# Editing a nanobody against a RidA family protein

The target, a RidA family protein from Hyphomicrobiales: MTIERFENGPRFCRVLSHNGIVYLAGMTADDLSGDTTQQTRDVLAKIDTYLAKAGSDKTRILSATIWLRDVADFDKMNAAWDQWIDKSAMPVRATVEARLAGDGYRVEIMVTAAA

The starting nanobody (VHH): EVQLVESGGGVVQPGGSLRLSCAASGFTDNNGVMYWYRQAAGIERELIASILPDGDTLYVDSVKGRFTISRDNSENTMYLQMNSLRAEDTGLYYCARIQLYRPKSSPSTVTRKLYWGQGTLVTVSS

Predicted starting complex, target first:
């Protein structure tokens, strides 16, 4: 099966599809002035946009990995997640604490989805 | 009745250009994402470009810079301008549209429907 890559940068692509699965790169917020809840909302909106561009949608998400700068923000992240997720089509999920790759990032989310 | 109709395919020499059109009818709104897929002989259909109602786009790397997707929401029509065509661009080109909705009688259920056109053949002859 062919691997199709979209949005290639110098080190990775943001969207990849193979065998009916869409892989998104990890997403962070564009506006870093907000708290974890607001940054999560921003990230989830970006995921919606990229999934739609790739012929998918949030009801087809298979897995989500969430990195938090501070795990004490778990409930703040879930405030955004719970309002956004389709309760009839929830993905598998992991949430861990990590020092993210840029100052100001409070959350990063990486998903896979069916096409 | 929902219908997607492609046109504009044909035979072209390498380096040439073609413009494909996809006319959509029967949809209740024009808010859907529209897509171009390509199918070469012996290969599954593969997404090559998409366009959101606001004009935001995605291209597979093999066509980026050579192909341009656009849409006219008032005419419910999508286009694919194909420049610098290569032999590997030969295939059937399909337009597609996804509709997501939640039935009022079952609002916790999301229904996804993907609609396809019949395809238009592009042949890049060496």
């Amino acid at each position: 099966m062919t691997i199709e890559r979209f949005e290639n940068g110098p080190r990775f692509c943001r969207v990849l599809s193979h065998n009916g699965i869409v892989y998104l790169a990890g997403m962070t917020a564009d506006d870093l002035s907000g708290d974890t809840t607001q940054q999560t909302r921003d990230v989830l909106a970006k995921i919606d946009t990229y999934l739609a561009k790739a012929g998918s949608d949030k009801t087809r998400i298979l897995s989500a990995t969430i990195w938090l700068r501070d795990v004490a923000d778990f409930d703040k992240m879930n405030a955004a997640w719970d309002q956004w997720i389709d309760k009839s089509a929830m993905p598998v999920r992991a949430t861990v604490e990590a020092r993210l790759a840029g100052d100001g990032y409070r959350v990063e989310i990486m998903v896979t989805a069916a096409a | 009745e929902v219908q997607l109709v492609e046109s504009g395919g044909g035979v072209v020499q390498p380096g040439g250009s073609l413009r494909l059109s996809c006319a959509a009818s029967g949809f209740t709104d024009n808010n859907g994402v529209m897509y171009w897929y390509r199918q070469a002989a012996g290969i599954e259909r593969e997404l090559i470009a998409s366009i959101l109602p606001d004009g935001d786009t995605l291209y597979v790397d093999s066509v980026k810079g050579r192909f341009t997707i656009s849409r006219d929401n008032s005419e419910n029509t999508m286009y694919l301008q194909m420049n610098s065509l290569r032999a590997e661009d030969t295939g059937l080109y399909y337009c597609a549209r996804i509709q997501l909705y939640r039935p009022k009688s079952s609002p916790s259920t999301v229904t996804r429907k993907l609609y396809w056109g019949q395809g238009t053949l592009v042949t890049v002859s060496s």

Residues are numbered sequentially along each chain, not by an antibody scheme. All structures and binding effects here are model predictions, and experiments might show something different.

The site centered on the end of a target helix, Ala52 to Ala54, and the following loop, Gly55 to Arg60. In the starting design, the nanobody's CDR2 gathered around target Lys53, while CDR1 met target Ala52 and Gly55. CDR3 lay along the loop and reached target Asp86 and Ser88, and framework residues covered the target strand carrying Glu4 and Phe6.

1. Predicted affinity for the target was reduced after Thr109→Ile. This CDR3 threonine had only grazed target Ser88, and the variant could not be placed reliably on the target. So faint a contact does not explain the loss, and the edit was dropped.

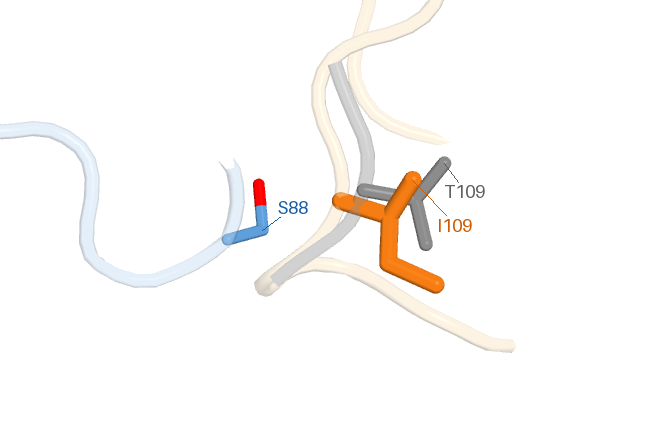
Thr109→Ile beside target Ser88, with the old side chain in gray, the new one in orange and the target in blue. Dashes in these pictures mark polar contacts in a single prediction; the discussion ignores those that don't recur across predictions.

2. The model said that Tyr35→Trp and Asp56→Thr together greatly weakened the interface. In CDR1, Tyr35 had hydrogen-bonded to the backbone of target Ala52 and rested against Gly55. In CDR2, Asp56 had formed a salt bridge with target Lys53. No dependable binding arrangement emerged, and either the larger ring or the lost charge could have been responsible. Neither edit was kept.

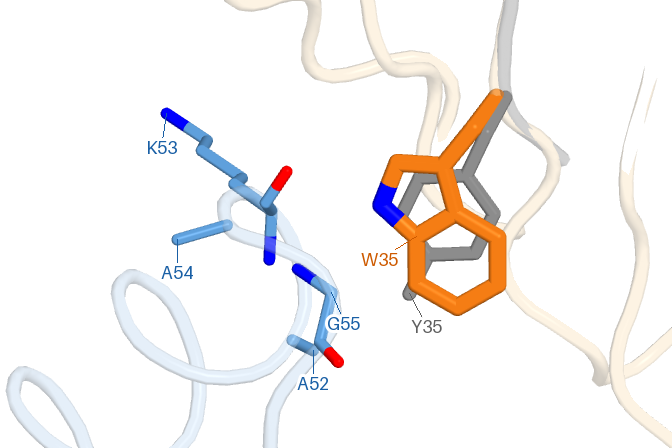
Tyr35→Trp, laid onto the earlier design's pose, with target Ala52 through Gly55.

3. As I read the prediction, Val33→Phe was a large loss for binding. The compact CDR1 valine had sat against target Ala52, and with phenylalanine the model found no convincing fit. There may be too little room for an aromatic ring against the helix. Valine stayed.

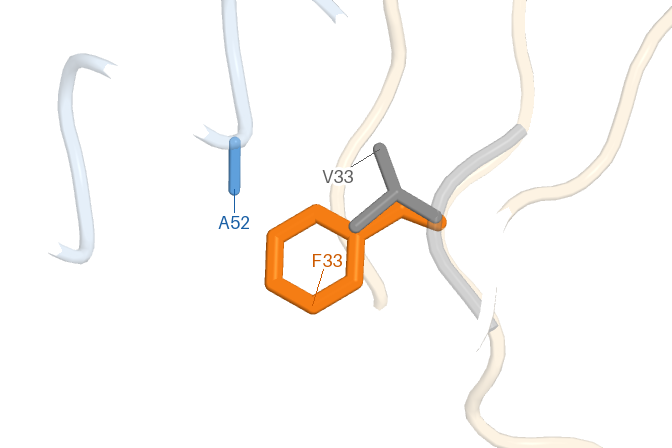
Val33→Phe beside target Ala52.

4. With Tyr35→Thr and Leu58→Trp, the variant's modelled grip was far looser than before. Leu58 in CDR2 had nestled among target Phe6, Glu7, Lys53 and Ala54, bridging strand and helix. Tryptophan may have crowded that space, while threonine probably lacked the reach of binder Tyr35. The variant's placement was uncertain, the effects could not be separated, and both edits were discarded.

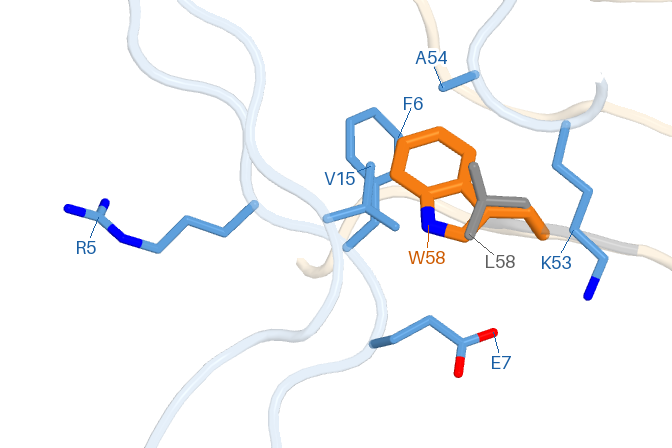
Leu58→Trp, laid onto the earlier design's pose, with target residues including Phe6, Glu7, Lys53 and Ala54.

5. Thr57→Ser with Val110→Thr was computed to be favorable for binding. In CDR3, Thr110 kept valine's contact with target Thr59 and added hydrogen bonding to target Asp86 through both backbone and side chain. In CDR2, position 57 lost its backbone hydrogen bond to target Lys53, and elsewhere binder Asp61 stopped packing against target Asn8. Threonine resembles valine in shape but offers a hydroxyl to a nearby carboxylate, a plausible source of the gain, although neither edit was tested alone. Both went into the working design.

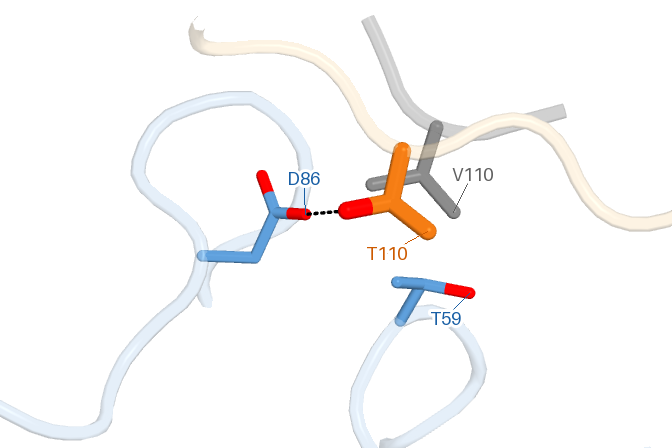
Val110→Thr with target Thr59 and Asp86.

6. With Leu52→Tyr and Leu100→Asn, the predicted interaction was severely undermined. Leu52 in CDR2 had leaned on target Lys53, and Leu100 in CDR3 on target Asp57. The model could not settle on a bound structure. Extra bulk at the first position or lost nonpolar surface at the second might account for that, and the working design kept both leucines.

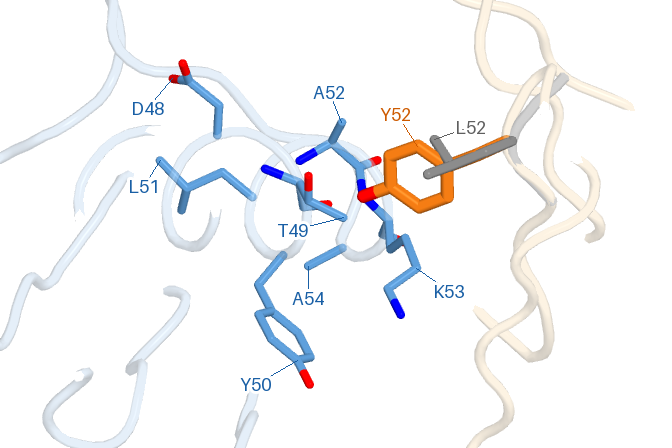
Leu52→Tyr, laid onto the earlier design's pose, with target Asp48 through Ala54.

7. Predicted affinity fell sharply after Tyr35→Trp alone. Tyrosine had fitted against target Ala52 and Gly55, whereas tryptophan gave no trustworthy complex, suggesting that its wider ring was too large for the helix end. The edit was rejected. It could have been enough to sink variant 2, leaving the effect of Asp56→Thr unknown.

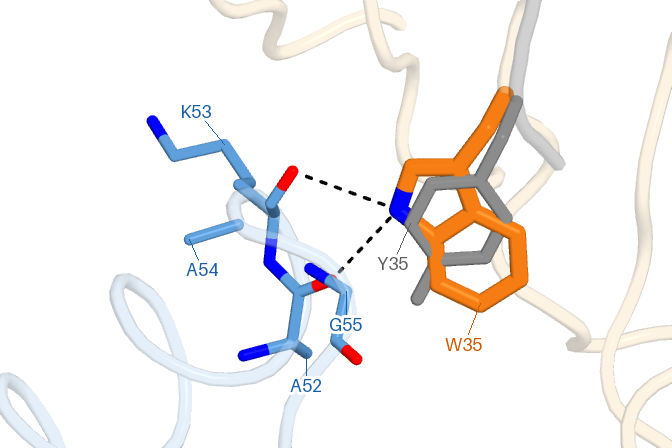
Tyr35→Trp with target Ala52, Lys53, Ala54 and Gly55.

8. According to the model, Thr109→Pro greatly weakened the interface. The threonine had only brushed target Asp86 and Ser88, yet replacing it again left the docking uncertain. Since isoleucine also fared poorly, threonine may help CDR3 hold its shape, which proline's constrained backbone could disturb further. Thr109 was retained.

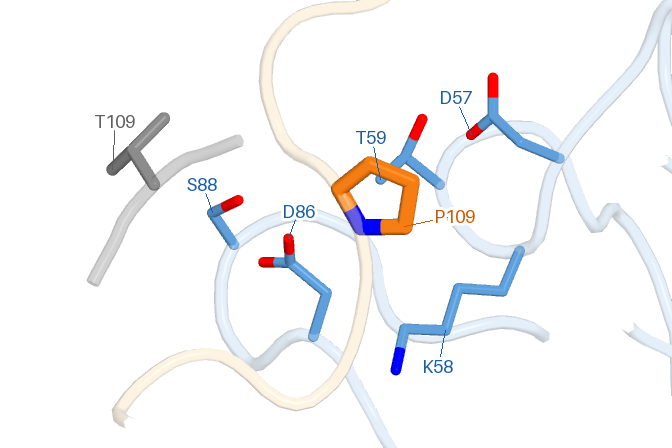
Thr109→Pro, laid onto the earlier design's pose, with target Asp57 through Thr59, Asp86 and Ser88.

9. The way I see it, Leu114→Arg was a large gain for predicted binding. This CDR3 leucine had made no consistent contact with the target, but arginine hydrogen-bonded to the backbone of target Gly55. Its long side chain ends in hydrogen bond donors, which probably suited an exposed carbonyl just past the helix. Arg114 joined the working design.

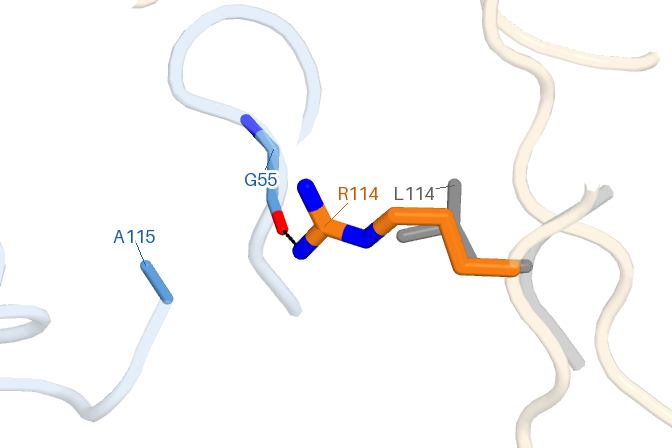
Leu114→Arg with target Gly55 and Ala115.

10. The variant carrying Tyr35→Phe and Ser108→Asn had a modelled grip about as tight as before. Binder Phe35 lost the hydrogen bond to target Ala52 but still lay against Gly55, suggesting that the hydroxyl was dispensable. In CDR3, Asn108 only skimmed target Asp86, as serine had in the working design. Neither edit was carried forward.

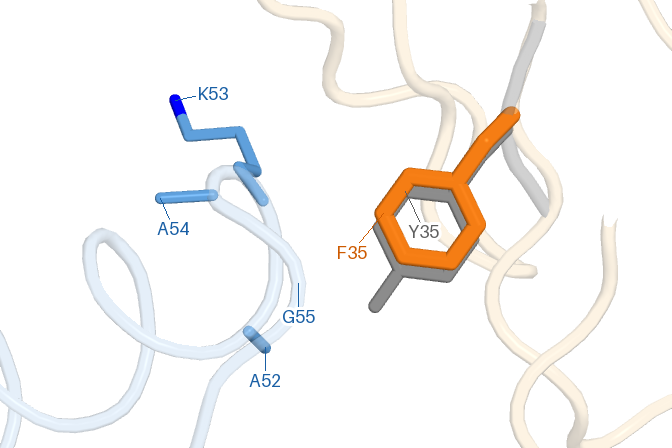
Tyr35→Phe with target Ala52 through Gly55.

11. Tyr35→Arg with Leu58→Pro was computed to be strongly unfavorable. No credible bound arrangement was found. Arginine put a flexible, charged side chain where a ring had met target Gly55. Proline may have removed leucine's packing against target Phe6 and Ala54, or distorted CDR2. Either edit could have done the damage, and both were dropped.

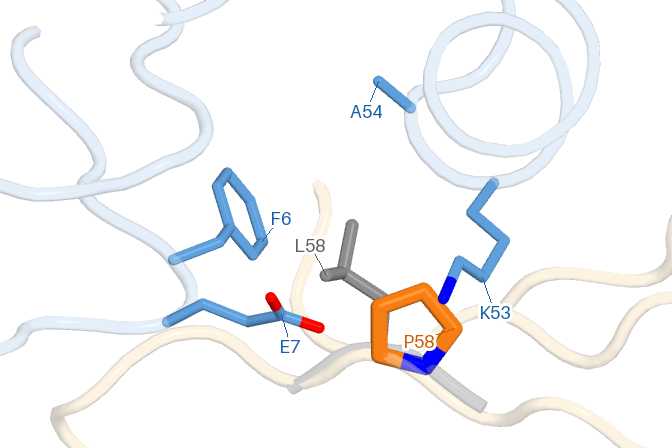
Leu58→Pro, laid onto the earlier design's pose, with target Phe6, Glu7, Lys53 and Ala54.

12. Due to Arg114→Asp, the predicted interaction was badly undermined. The hydrogen bond to target Gly55 disappeared and the nanobody shifted, so that its Val33 no longer packed against target Ala52, nor its Glu46 against target Glu4. Aspartate is short and, like the original leucine, has no side-chain donor for a carbonyl, which supports the idea that reach and hydrogen bonding mattered here. Arginine stayed.

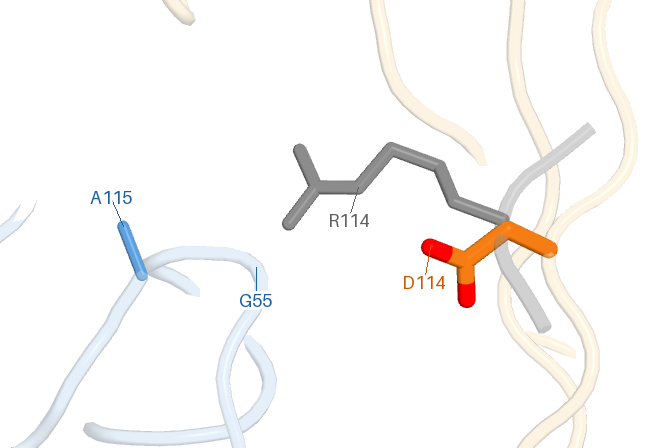
Arg114→Asp with target Gly55 and Ala115.

13. Expected affinity was essentially unchanged after Tyr35→Leu and Ser108→Lys. Binder Leu35 made only glancing contact with target Lys53 and Gly55, while binder Leu52 gained packing against target Ala52. Despite its positive charge, binder Lys108 hardly engaged target Asp86. An aromatic ring at position 35 therefore seemed optional, at least in this pairing. The working design stayed as it was.

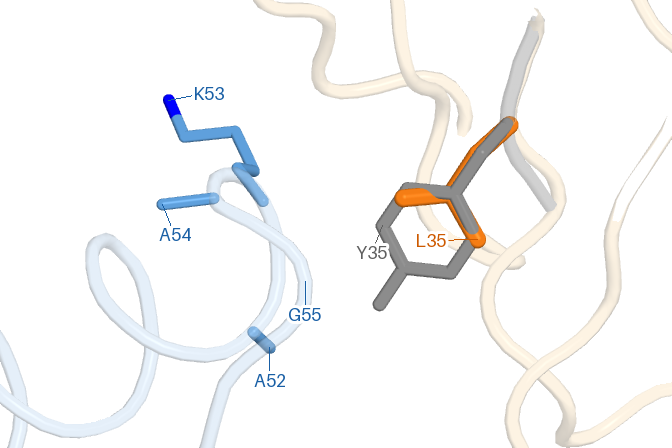
Tyr35→Leu with target Ala52 through Gly55.

14. The model said that Tyr35→Gln weakened the interface. Glutamine lost the hydrogen bond to target Ala52 and only grazed target Lys53, Ala54 and Gly55, while binder Leu52 again picked up target Ala52. These contacts resembled those of the leucine variant, so they do not explain the difference. Perhaps a polar amide was less comfortable here than a nonpolar side chain. Tyrosine was kept.

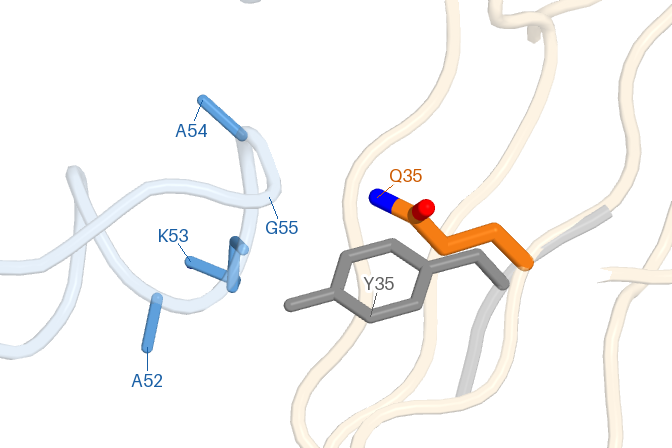
Tyr35→Gln with target Ala52 through Gly55.

15. To my eye, Leu100→Phe made little difference to predicted binding. Phenylalanine rested against target Asp57 just as leucine had. The position apparently had room for a ring but offered it nothing more, and the edit was not adopted.

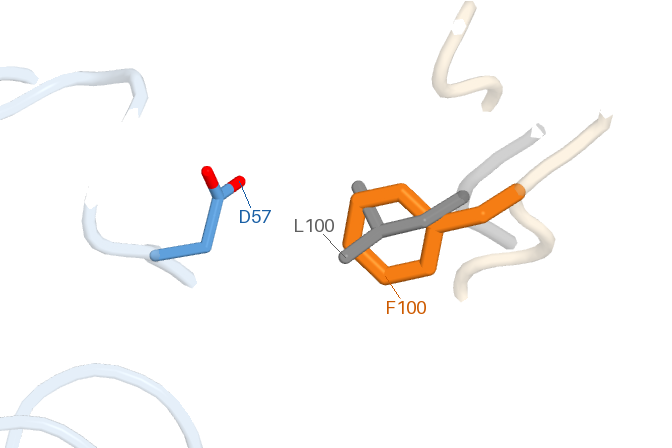
Leu100→Phe beside target Asp57.

The best design overall was variant 9, carrying Thr57→Ser, Val110→Thr and Leu114→Arg. It was predicted to bind far better than the starting nanobody, and its interface was modelled with confidence.

Its sequence: EVQLVESGGGVVQPGGSLRLSCAASGFTDNNGVMYWYRQAAGIERELIASILPDGDSLYVDSVKGRFTISRDNSENTMYLQMNSLRAEDTGLYYCARIQLYRPKSSPSTTTRKRYWGQGTLVTVSS

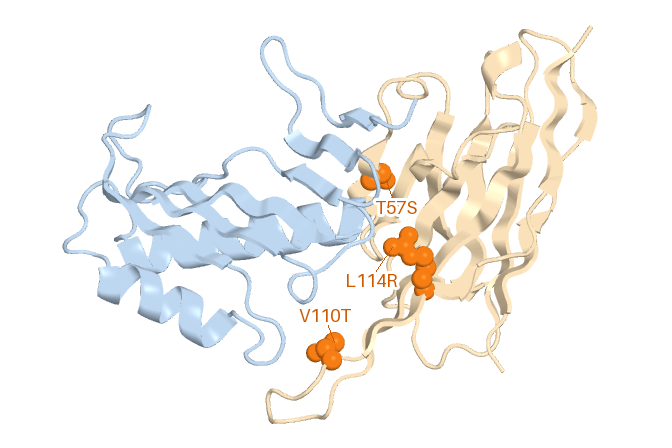
The whole final complex, with the target in pale blue, the nanobody in pale orange and the side chains that differ from the start as orange spheres.

For this target, the predictions favored a binder that offers hydrogen bonds to the backbone at the helix end. Binder Arg114 gave the clearest gain, joining binder Arg112 at target Gly55. Leucine and aspartate did far worse at 114, so a long donor side chain looks best. A small hydroxyl-bearing residue at binder position 110, facing target Asp86, was also favored, though only tested alongside Ser57.

Around these polar contacts, the predictions favored packing by moderately sized binder side chains: compact valine at 33, tyrosine at 35 (with phenylalanine or leucine apparently tolerated), and leucine or phenylalanine at 100. The binder's Leu52, Asp56 and Leu58 surrounded target Lys53 and seem worth preserving, although each was changed only in a paired edit. The models argued against phenylalanine at 33, tryptophan or glutamine at 35, and isoleucine or proline at 109, where threonine mattered despite scarcely meeting the target.